Target, the quinol monooxygenase YgiN from Armatimonas (possibly one domain of it): MVIIEVTSTVHPDKRDAALEAMHVMGVETRKEPGCLHYRFYQDIDDPNTFFVYERWTDGAALDAHMKTPHMDAFRQVVPQAVVGQPIFARYDLEDK

Starting nanobody: QVQLQESGGGLVQPGGSLRLSCAASGFTIRNFDLRWYRQAPGEEREFVAFISMSSTTTNYADSVKGRFTISRDNGKNTLYLQMNSLKPEDTAVYFCVAEGSFLGPSWGQGTQVTVSS

This is the structural model for those sequences.
């Protein structure tokens, strides 16, 4: 099982576009066979900061996720909205 | 600032080997899909090799299959390309590329590989 956590902050002027892209990403990603959990959360102290918590069956499921059409659409919006460097954490559990 | 720096290029005879390195700074490659591209003079950039974020999937251009091996060392934050049985057709500037979910593609500056007698 693979756990991914990403914290990112977006430009206030681009937040609405980023939110829409994150919503669509969540809806489509939860349909993926290897997706055990995928949800965005907004920071209660900073409305421009978002956290995504992801659980995947294995590395192959995560790799497939990176190649989906909804990932391609996400990349057209969210990277352009991001301020600074996102904070990534990855945990590989009970396997390799 | 996100940066990629290639090294290890040079002049080599046909049949020889080189190992290219791509050192990343300002980000952790563990969370990125990584690729090598190459560009010969007057030509478009050509895909060479791919390694997935989890390192479980690799893909190669048909022209390099069996001769080139892509790998990564997440501990050293470095991507590699082992190039064996080099041919004059492999002469090009080689670029590394990193692409993530929240960051767009980042390109290195390139390293020259020349295969000639």
């Amino acid at each position: 099982m693979v756990i991914i956590e990403v914290t990112s902050t977006v430009h206030p002027d681009k937040r609405d576009a980023a939110l829409e892209a994150m919503h669509v990403m969540g809806v489509e990603t939860r349909k993926e066979p290897g997706c055990l959990h995928y949800r965005f959360y907004q920071d209660i102290d900073d409305p421009n900061t978002f956290f995504v918590y992801e659980r995947w069956t294995d590395g192959a499921a995560l790799d497939a996720h990176m190649k989906t059409p909804h990932m391609d659409a996400f990349r057209q919006v969210v990277p352009q909205a991001v301020v600074g460097q996102p904070i990534f954490a990855r945990y590989d559990l009970e396997d390799k | 600032q996100v940066q990629l720096q290639e090294s290890g290029g040079g002049l080599v005879q046909p049949g020889g080997s080189l190992r290219l390195s791509c050192a990343a700074s300002g980000f952790t490659i563990r969370n990125f899909d990584l690729r090598w591209y190459r560009q010969a003079p007057g030509e478009e950039r050509e895909f060479v090799a791919f390694i997935s974020m989890s390192s479980t999937t690799t893909n190669y251009a048909d022209s390099v299959k069996g001769r080139f091996t892509i790998s990564r060392d997440n501990g050293k934050n470095t991507l590699y390309l082992q190039m064996n049985s080099l041919k004059p057709e492999d002469t090009a500037v080689y670029f590394c590329v990193a692409e993530g979910s929240f960051l767009g593609p980042s390109w290195g500056q390139g390293t020259q590989v020349t295969v000639s007698s």

The site spans a helical stretch of the target, from Gly59 to Pro79, neighbouring strands bearing Val6, Phe40, Phe88 and Arg90, and a loop holding Pro86. Numbering is sequential along each chain, without an antibody scheme. All structures and binding changes here are computed, and none has been checked by experiment.

Every mutation is in the binder, and each trial is compared with the template, the best design so far.

## Trial 1

Q: Asp33 grazes target Met66 and Arg75, and Leu103 rests on target Pro86. What does D33N/L103V do?

A: Predicted binding is weaker. The contacts stay the same and leave the loss unexplained.

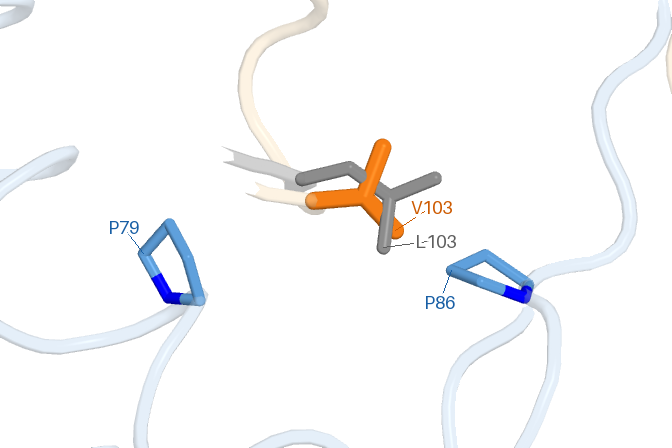
L103V near target Pro79 and Pro86, with the old side chain gray, the new one orange and target residues blue. Each close-up shows one of several predicted models, with close polar atoms joined by dashes; a bond that most other predictions lack is treated as absent in the text.

## Trial 2

Q: Gly26 brushes target Gln85, Thr56 hydrogen-bonds to target Asp63, and Glu99 forms a salt bridge with target Arg75. How does G26N/T56W/E99T fare?

A: Predicted binding is about level, so the template stays. Asn26 remains peripheral, Trp56 lies against target Ala60, and Thr99 still touches Arg75. New packing may offset the two lost polar bonds.

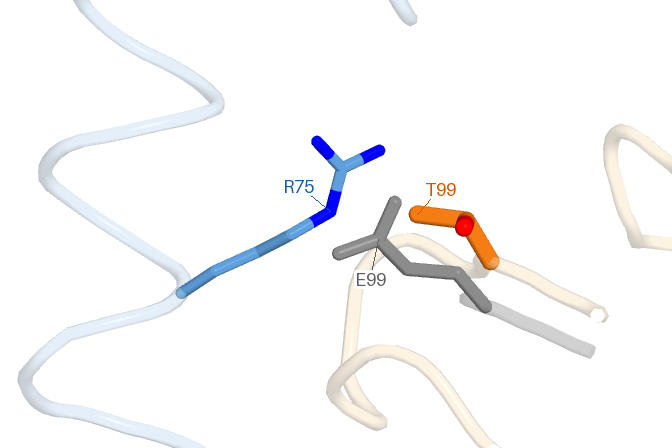
E99T beside target Arg75.

## Trial 3

Q: Ser54 touches target Gly59 and hydrogen-bonds twice to target Asp63, while Gly26 sits at the rim. What follows from G26H/S54L?

A: Predicted binding hardly moves. His26 stays marginal, and Leu54 gives up the hydrogen bonds but meets target Gly59, Leu62 and Arg90. Binder Thr57 now bonds to Asp63, perhaps compensating. The template is kept.

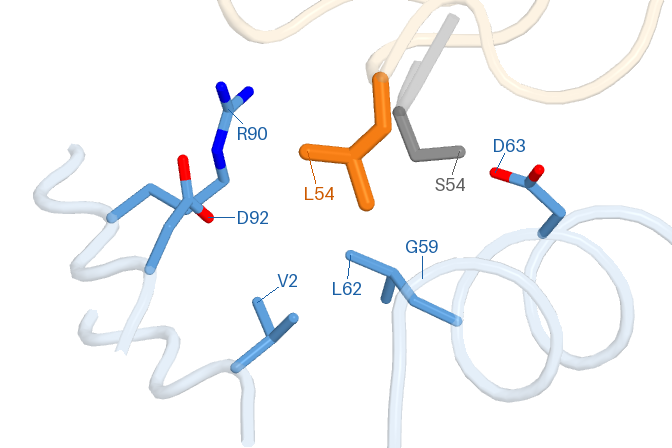
S54L among target Gly59, Leu62, Asp63 and Arg90.

## Trial 4

Q: Ser101 touches target Met71, and Phe102 fills a pocket lined by target Val6, Ser8, Phe40, Val52, Phe74, Val78, Pro86 and Phe88. What about S101F/F102I?

A: The predicted loss is large, with no reliable docking. Isoleucine may underfill this greasy pocket, or the ring at 101 may crowd its entrance.

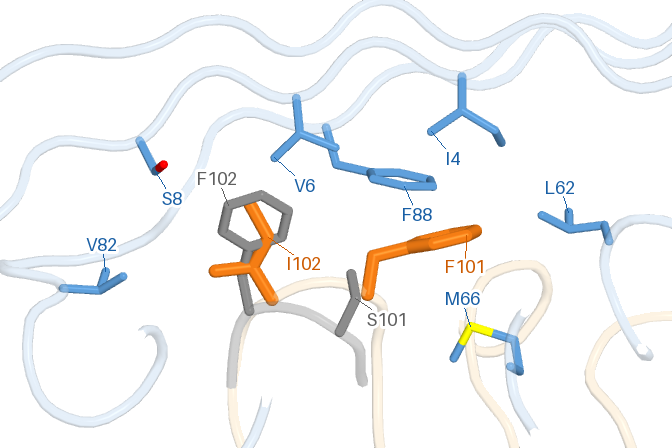
S101F/F102I with target Val6, Ser8, Met66 and Phe88.

## Trial 5

Q: Met53 lies against target Leu62 and Met66, and its backbone bonds to target Arg90. What does M53H do?

A: Predicted binding is much weaker, and the binder's placement becomes uncertain. A rigid, polar ring probably suits this nonpolar patch poorly.

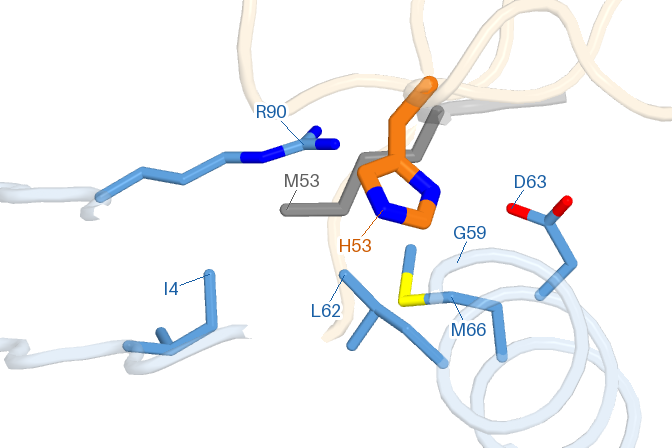
M53H laid onto the earlier pose, near target Leu62, Met66 and Arg90.

## Trial 6

Q: Ser52 hydrogen-bonds to target Asp63, Glu99 pairs with target Arg75, and Gly104 skims target Pro79. How does S52A/E99F/G104R fare?

A: It brings a large predicted loss and no trustworthy complex. Removing two polar partners while adding positive charge near Arg75 could be responsible, but the effects cannot be separated.

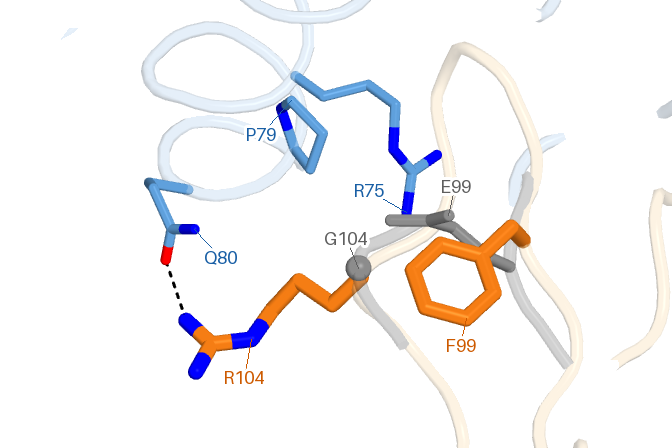
E99F/G104R near target Arg75, Pro79 and Gln80.

## Trial 7

Q: Asn31 touches target Phe88, and the backbone of Gly100 bonds to target Arg75. What comes of N31T/G100L?

A: Predicted binding is far weaker, without a dependable pose. Glycine permits tight backbone turns that leucine may not manage, though Thr31 could also contribute.

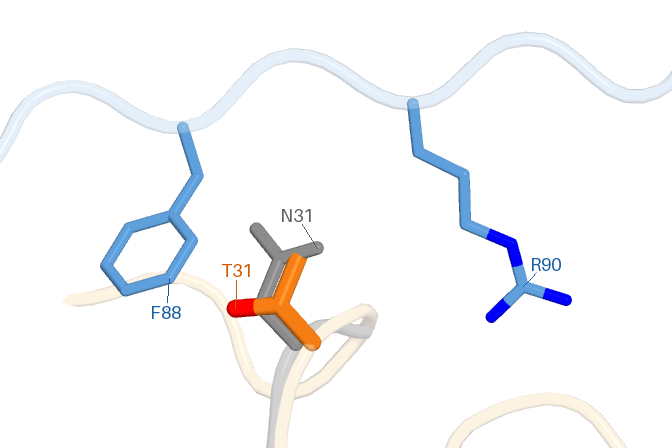
N31T laid onto the earlier pose, beside target Phe88 and Arg90.

## Trial 8

Q: Met53 covers target Leu62 and Met66, with a backbone bond to target Arg90. What does M53I do?

A: The predicted gain is large, and this becomes the template. Ile53 keeps those contacts and adds packing against target Asp63. Its compact, branched side chain plausibly fits snugly while preserving the nonpolar character that histidine lacks.

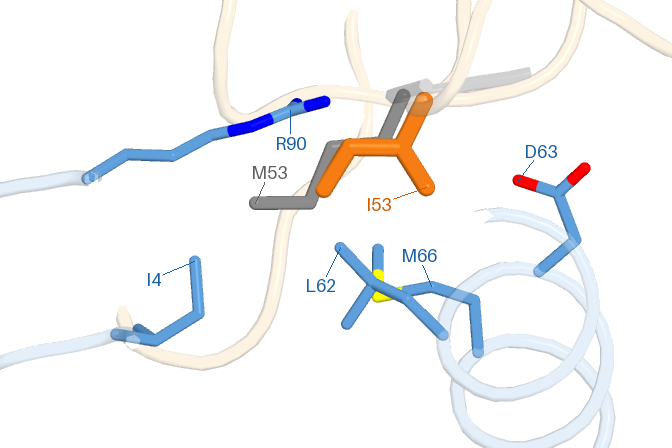
M53I among target Leu62, Asp63, Met66 and Arg90.

## Trial 9

Q: Asn31 touches target Phe88, Ser101 touches target Met71, and Gly104 only just reaches target Pro79. How does N31F/S101A/G104P fare?

A: Predicted binding is stronger, and all three mutations enter the template. Phe31 spreads over target Phe88, Ala89 and Arg90, Ala101 adds target Phe74, and Pro104 settles on Pro79. The extra nonpolar contact probably outweighs binder Phe102 slipping away from target Ser8 and Pro86, though no single mutation can be credited.

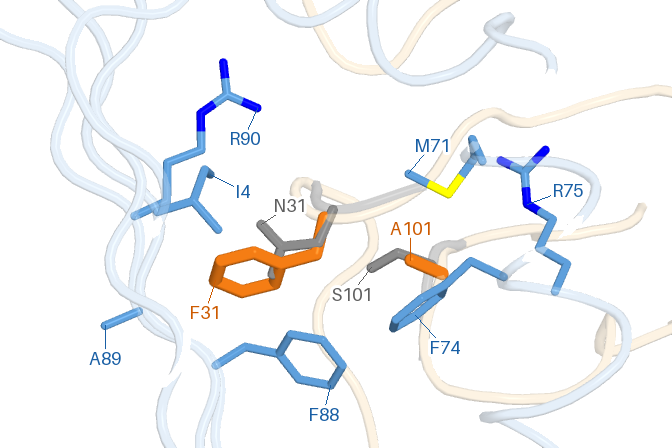
N31F/S101A with target Met71, Phe74, Phe88, Ala89 and Arg90.

## Trial 10

Q: Ile53 sits on target Leu62, Asp63 and Met66 and bonds to target Arg90, while Ser54 bonds to Asp63. What about I53P/S54D?

A: A large loss is predicted, and no convincing pose emerges. Proline restricts the backbone and cannot donate a hydrogen bond, while aspartate would face the like charge of Asp63. Either could disrupt CDR2.

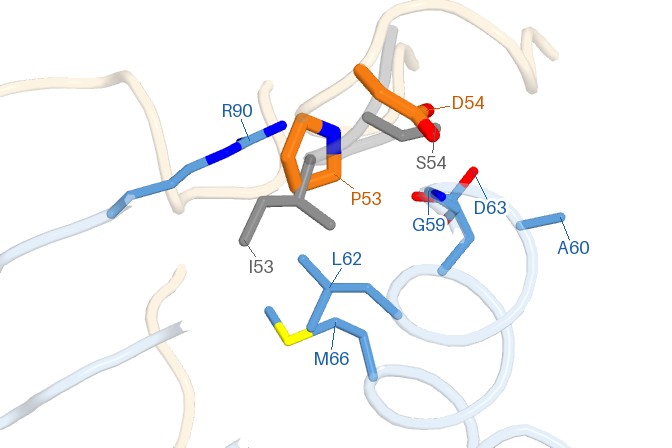
I53P/S54D laid onto the earlier pose, near target Leu62, Asp63, Met66 and Arg90.

## Trial 11

Q: Arg30 packs and hydrogen-bonds with target Arg90 despite their like charges, and Ala101 touches target Met71 and Phe74. What does R30E/A101Y do?

A: Predicted binding is weaker. Glu30 drops a hydrogen bond to Arg90 and forms no salt bridge. Tyr101 also reaches target Met66 and binder Phe102 gains contacts, but binder Glu99 loses its bridge to target Arg75. The lost polar bonds may outweigh the added packing.

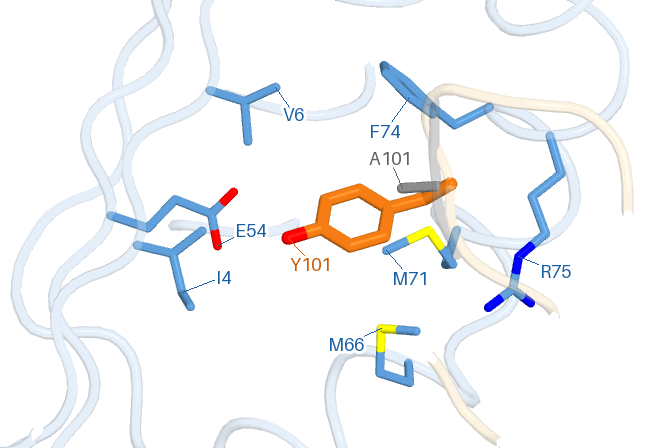
A101Y among target Met66, Met71, Phe74 and Arg75.

## Trial 12

Q: Arg30 leans on target Arg90, and Ser52 hydrogen-bonds to target Asp63. What follows from R30Y/S52Y?

A: The result is a large predicted loss. Tyr30 stays on Arg90 and bonds to target Asp92. Tyr52 lies against Asp63 and target Lys67, but neither it nor binder Thr56 now bonds to Asp63, suggesting that its bulk disturbs this polar cluster.

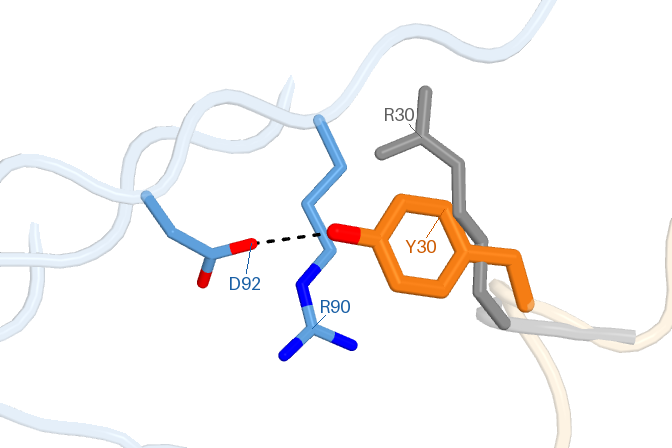
R30Y beside target Arg90 and Asp92.

## Trial 13

Q: Phe31 covers target Phe88 to Arg90, Phe102 occupies the hydrophobic pocket, and Leu103 touches target Pro86. How does F31N/F102L/L103F fare?

A: Predicted binding is much weaker. Asn31 keeps only Phe88, and Phe103 stays on Pro86. Leu102 touches target Phe74, Pro86 and Phe88 but misses Val6, Phe40, Val52 and Val78. Binder Ala101 and Pro104 also lose contacts. An underfilled pocket is a likely contributor, alongside the reversal at 31.

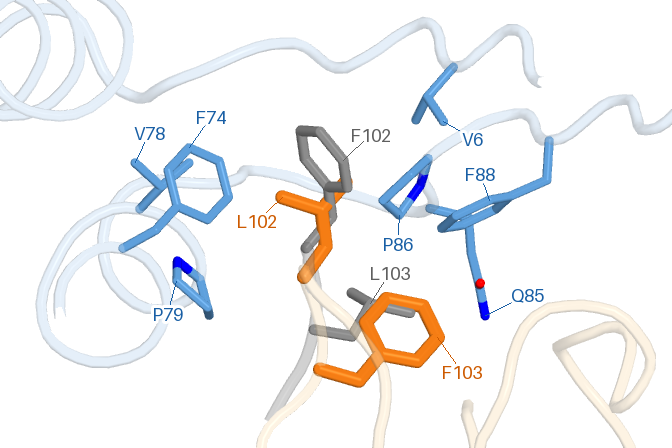
F102L/L103F with target Val6, Phe74, Val78, Pro86 and Phe88.

## Trial 14

Q: Asp33 now touches target Met66, and Gly100 bonds through its backbone to target Arg75. What comes of D33M/G100E?

A: The predicted loss is large. Met33 stays on Met66, but Glu100 meets target Phe88 and loses the Arg75 bond. Binder Glu99 loses its salt bridge, and binder Ile53 trades some packing for a backbone bond to target Asp63. The interface appears to be pushed out of register.

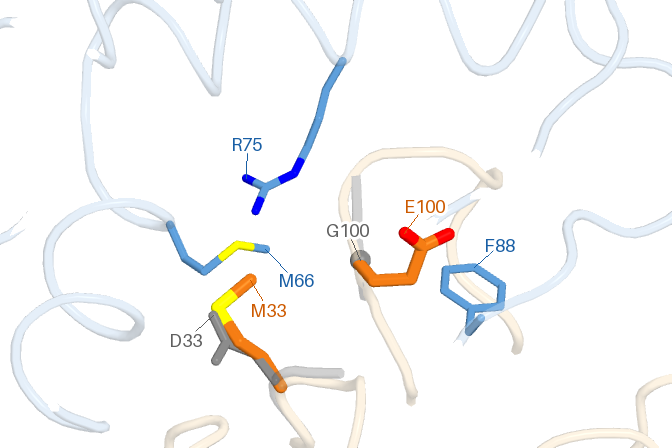
D33M/G100E near target Met66, Arg75 and Phe88.

## Trial 15

Q: Gly100 holds target Arg75 by a backbone hydrogen bond. What does G100D do alone?

A: Predicted binding is far weaker. Asp100 loses that bond and lies against target Phe88. This mutation suffices for a large loss, probably because a side chain here distorts the loop and puts charge against a nonpolar ring.

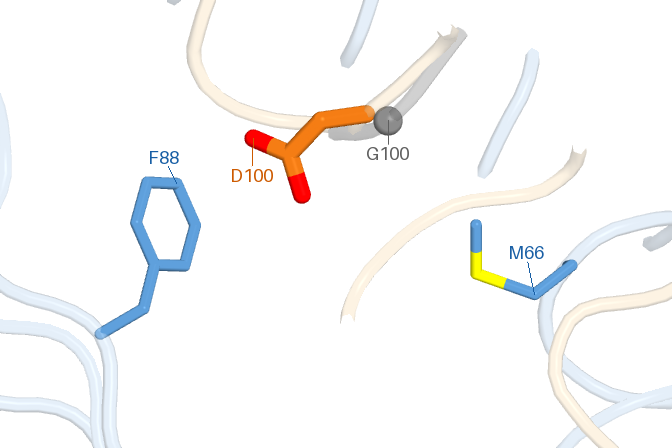
G100D near target Met66 and Phe88.

## Trial 16

Q: Arg30 rests on target Arg90, Thr57 grazes target Asp63 and Lys67, and Leu103 touches target Pro86. What about R30Y/T57E/L103I?

A: Predicted binding is essentially unchanged, and the template stands. Tyr30 bonds to target Asp92, Ile103 keeps Pro86, and binder Phe102 picks up target Phe88. Glu57 bridges to Lys67 but also approaches the negative Asp63, so its effects may cancel. Tyr30 is tolerated here, which points to S52Y as the problem in trial 12.

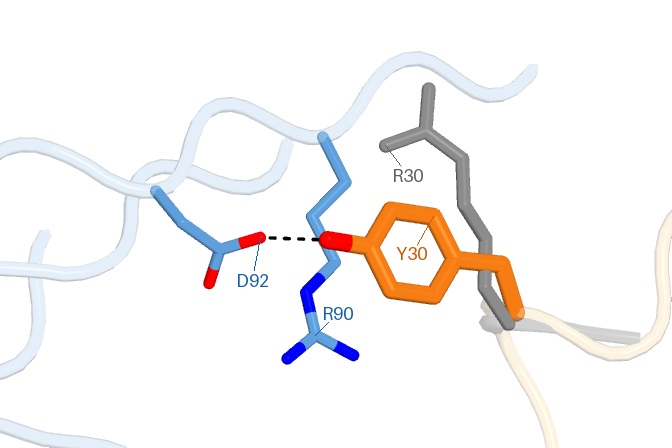
R30Y with target Arg90 and Asp92.

## Trial 17

Q: Gly26 brushes target Gln85, Ser54 bonds to target Asp63, and Gly100 bonds to target Arg75. How does G26Y/S54Y/G100L fare?

A: A large predicted loss leaves the docking unresolved. Replacing Gly100 is the likeliest cause given the earlier trials, although the tyrosines may add to it.

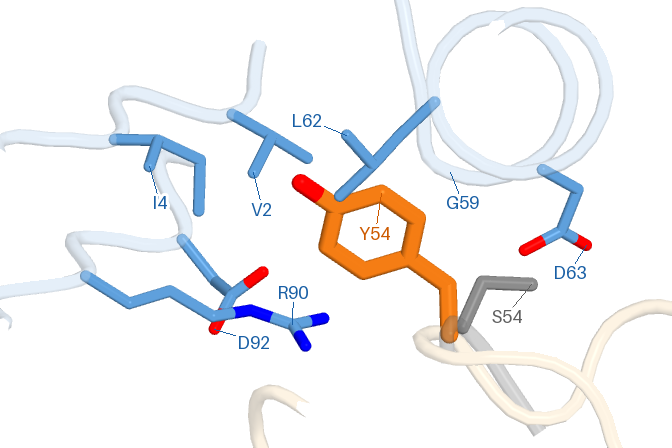
S54Y laid onto the earlier pose, near target Gly59, Leu62, Asp63 and Arg90.

## Trial 18

Q: Arg30 packs and bonds with target Arg90, Gly100 bonds to target Arg75, and Pro104 rests on target Pro79. What does R30P/G100R/P104G do?

A: Predicted binding is much weaker. Pro30 retains only a backbone bond, Arg100 makes glancing contacts, and Gly104 scarcely reaches Pro79. All three sites loosen, and new contacts from binder Phe102 and Leu103 apparently cannot compensate.

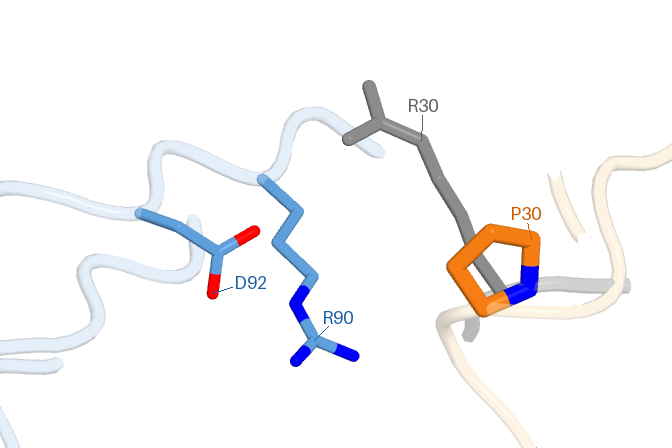
R30P beside target Arg90 and Asp92.

## Trial 19

Q: Ile53 lies on target Leu62, Asp63 and Met66 and bonds to target Arg90, while Thr57 skims Asp63 and target Lys67. What follows from I53M/T57E?

A: There is a predicted gain, and both mutations are kept. Met53 covers Leu62 and Met66, and its backbone bonds to Asp63. Glu57 bridges to Lys67, this time without crowding Asp63. Binder Ser54 adds bonds to target Gly59 and Arg90, and binder Thr56 meets target Ala60, while binder Arg30 loses a backbone bond.

The richer polar network may explain the gain. Since isoleucine outperformed methionine in trial 8, the preference at 53 may depend on its neighbours.

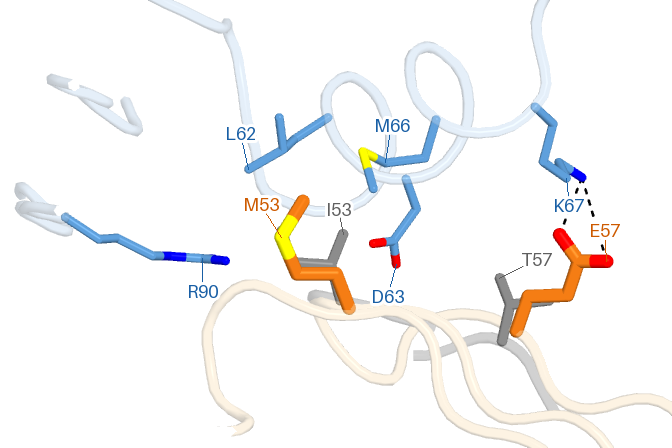
I53M/T57E with target Leu62, Asp63, Met66, Lys67 and Arg90.

## What the target wants

The best design comes from trial 19: QVQLQESGGGLVQPGGSLRLSCAASGFTIRFFDLRWYRQAPGEEREFVAFISMSSTETNYADSVKGRFTISRDNGKNTLYLQMNSLKPEDTAVYFCVAEGAFLPPSWGQGTQVTVSS

It differs from the start by N31F/T57E/S101A/G104P. Its predicted binding is much stronger, and its interface is modelled with confidence.

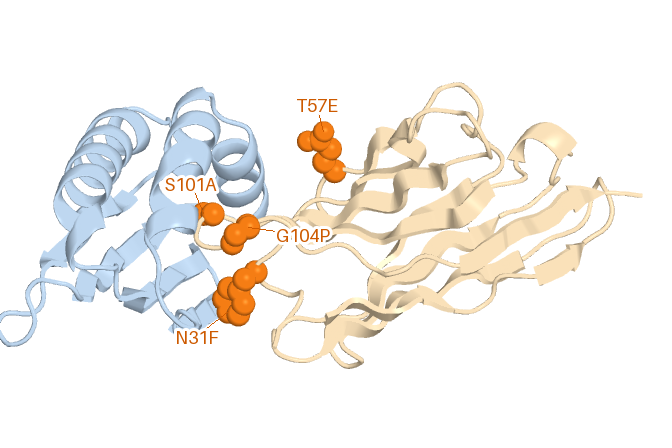
The whole final complex, with the target pale blue, the binder pale orange and side chains that differ from the start as orange spheres.

In CDR3, the predictions favor phenylalanine at 102 to fill the target's hydrophobic pocket, and glycine at 100 to keep the backbone bond to target Arg75. Around these they favor Glu99 against Arg75, a small residue at 101, leucine or isoleucine at 103, and Pro104 on target Pro79.

In CDR2, they favor methionine or isoleucine at 53 against target Leu62 and Met66, and small hydroxyl side chains around target Asp63, especially at 52, with more latitude at 54 and 56. Glu57 appears useful when it reaches target Lys67 and stays clear of Asp63. In CDR1, they favor Phe31 across target Phe88 to Arg90, with arginine or tyrosine at 30.

The predictions argue against any side chain at 100, a smaller aliphatic residue at 102, histidine at 53 and bulk at 52. Only the mutations at 53 and 100 were tried alone, so the other preferences are inferred from combinations.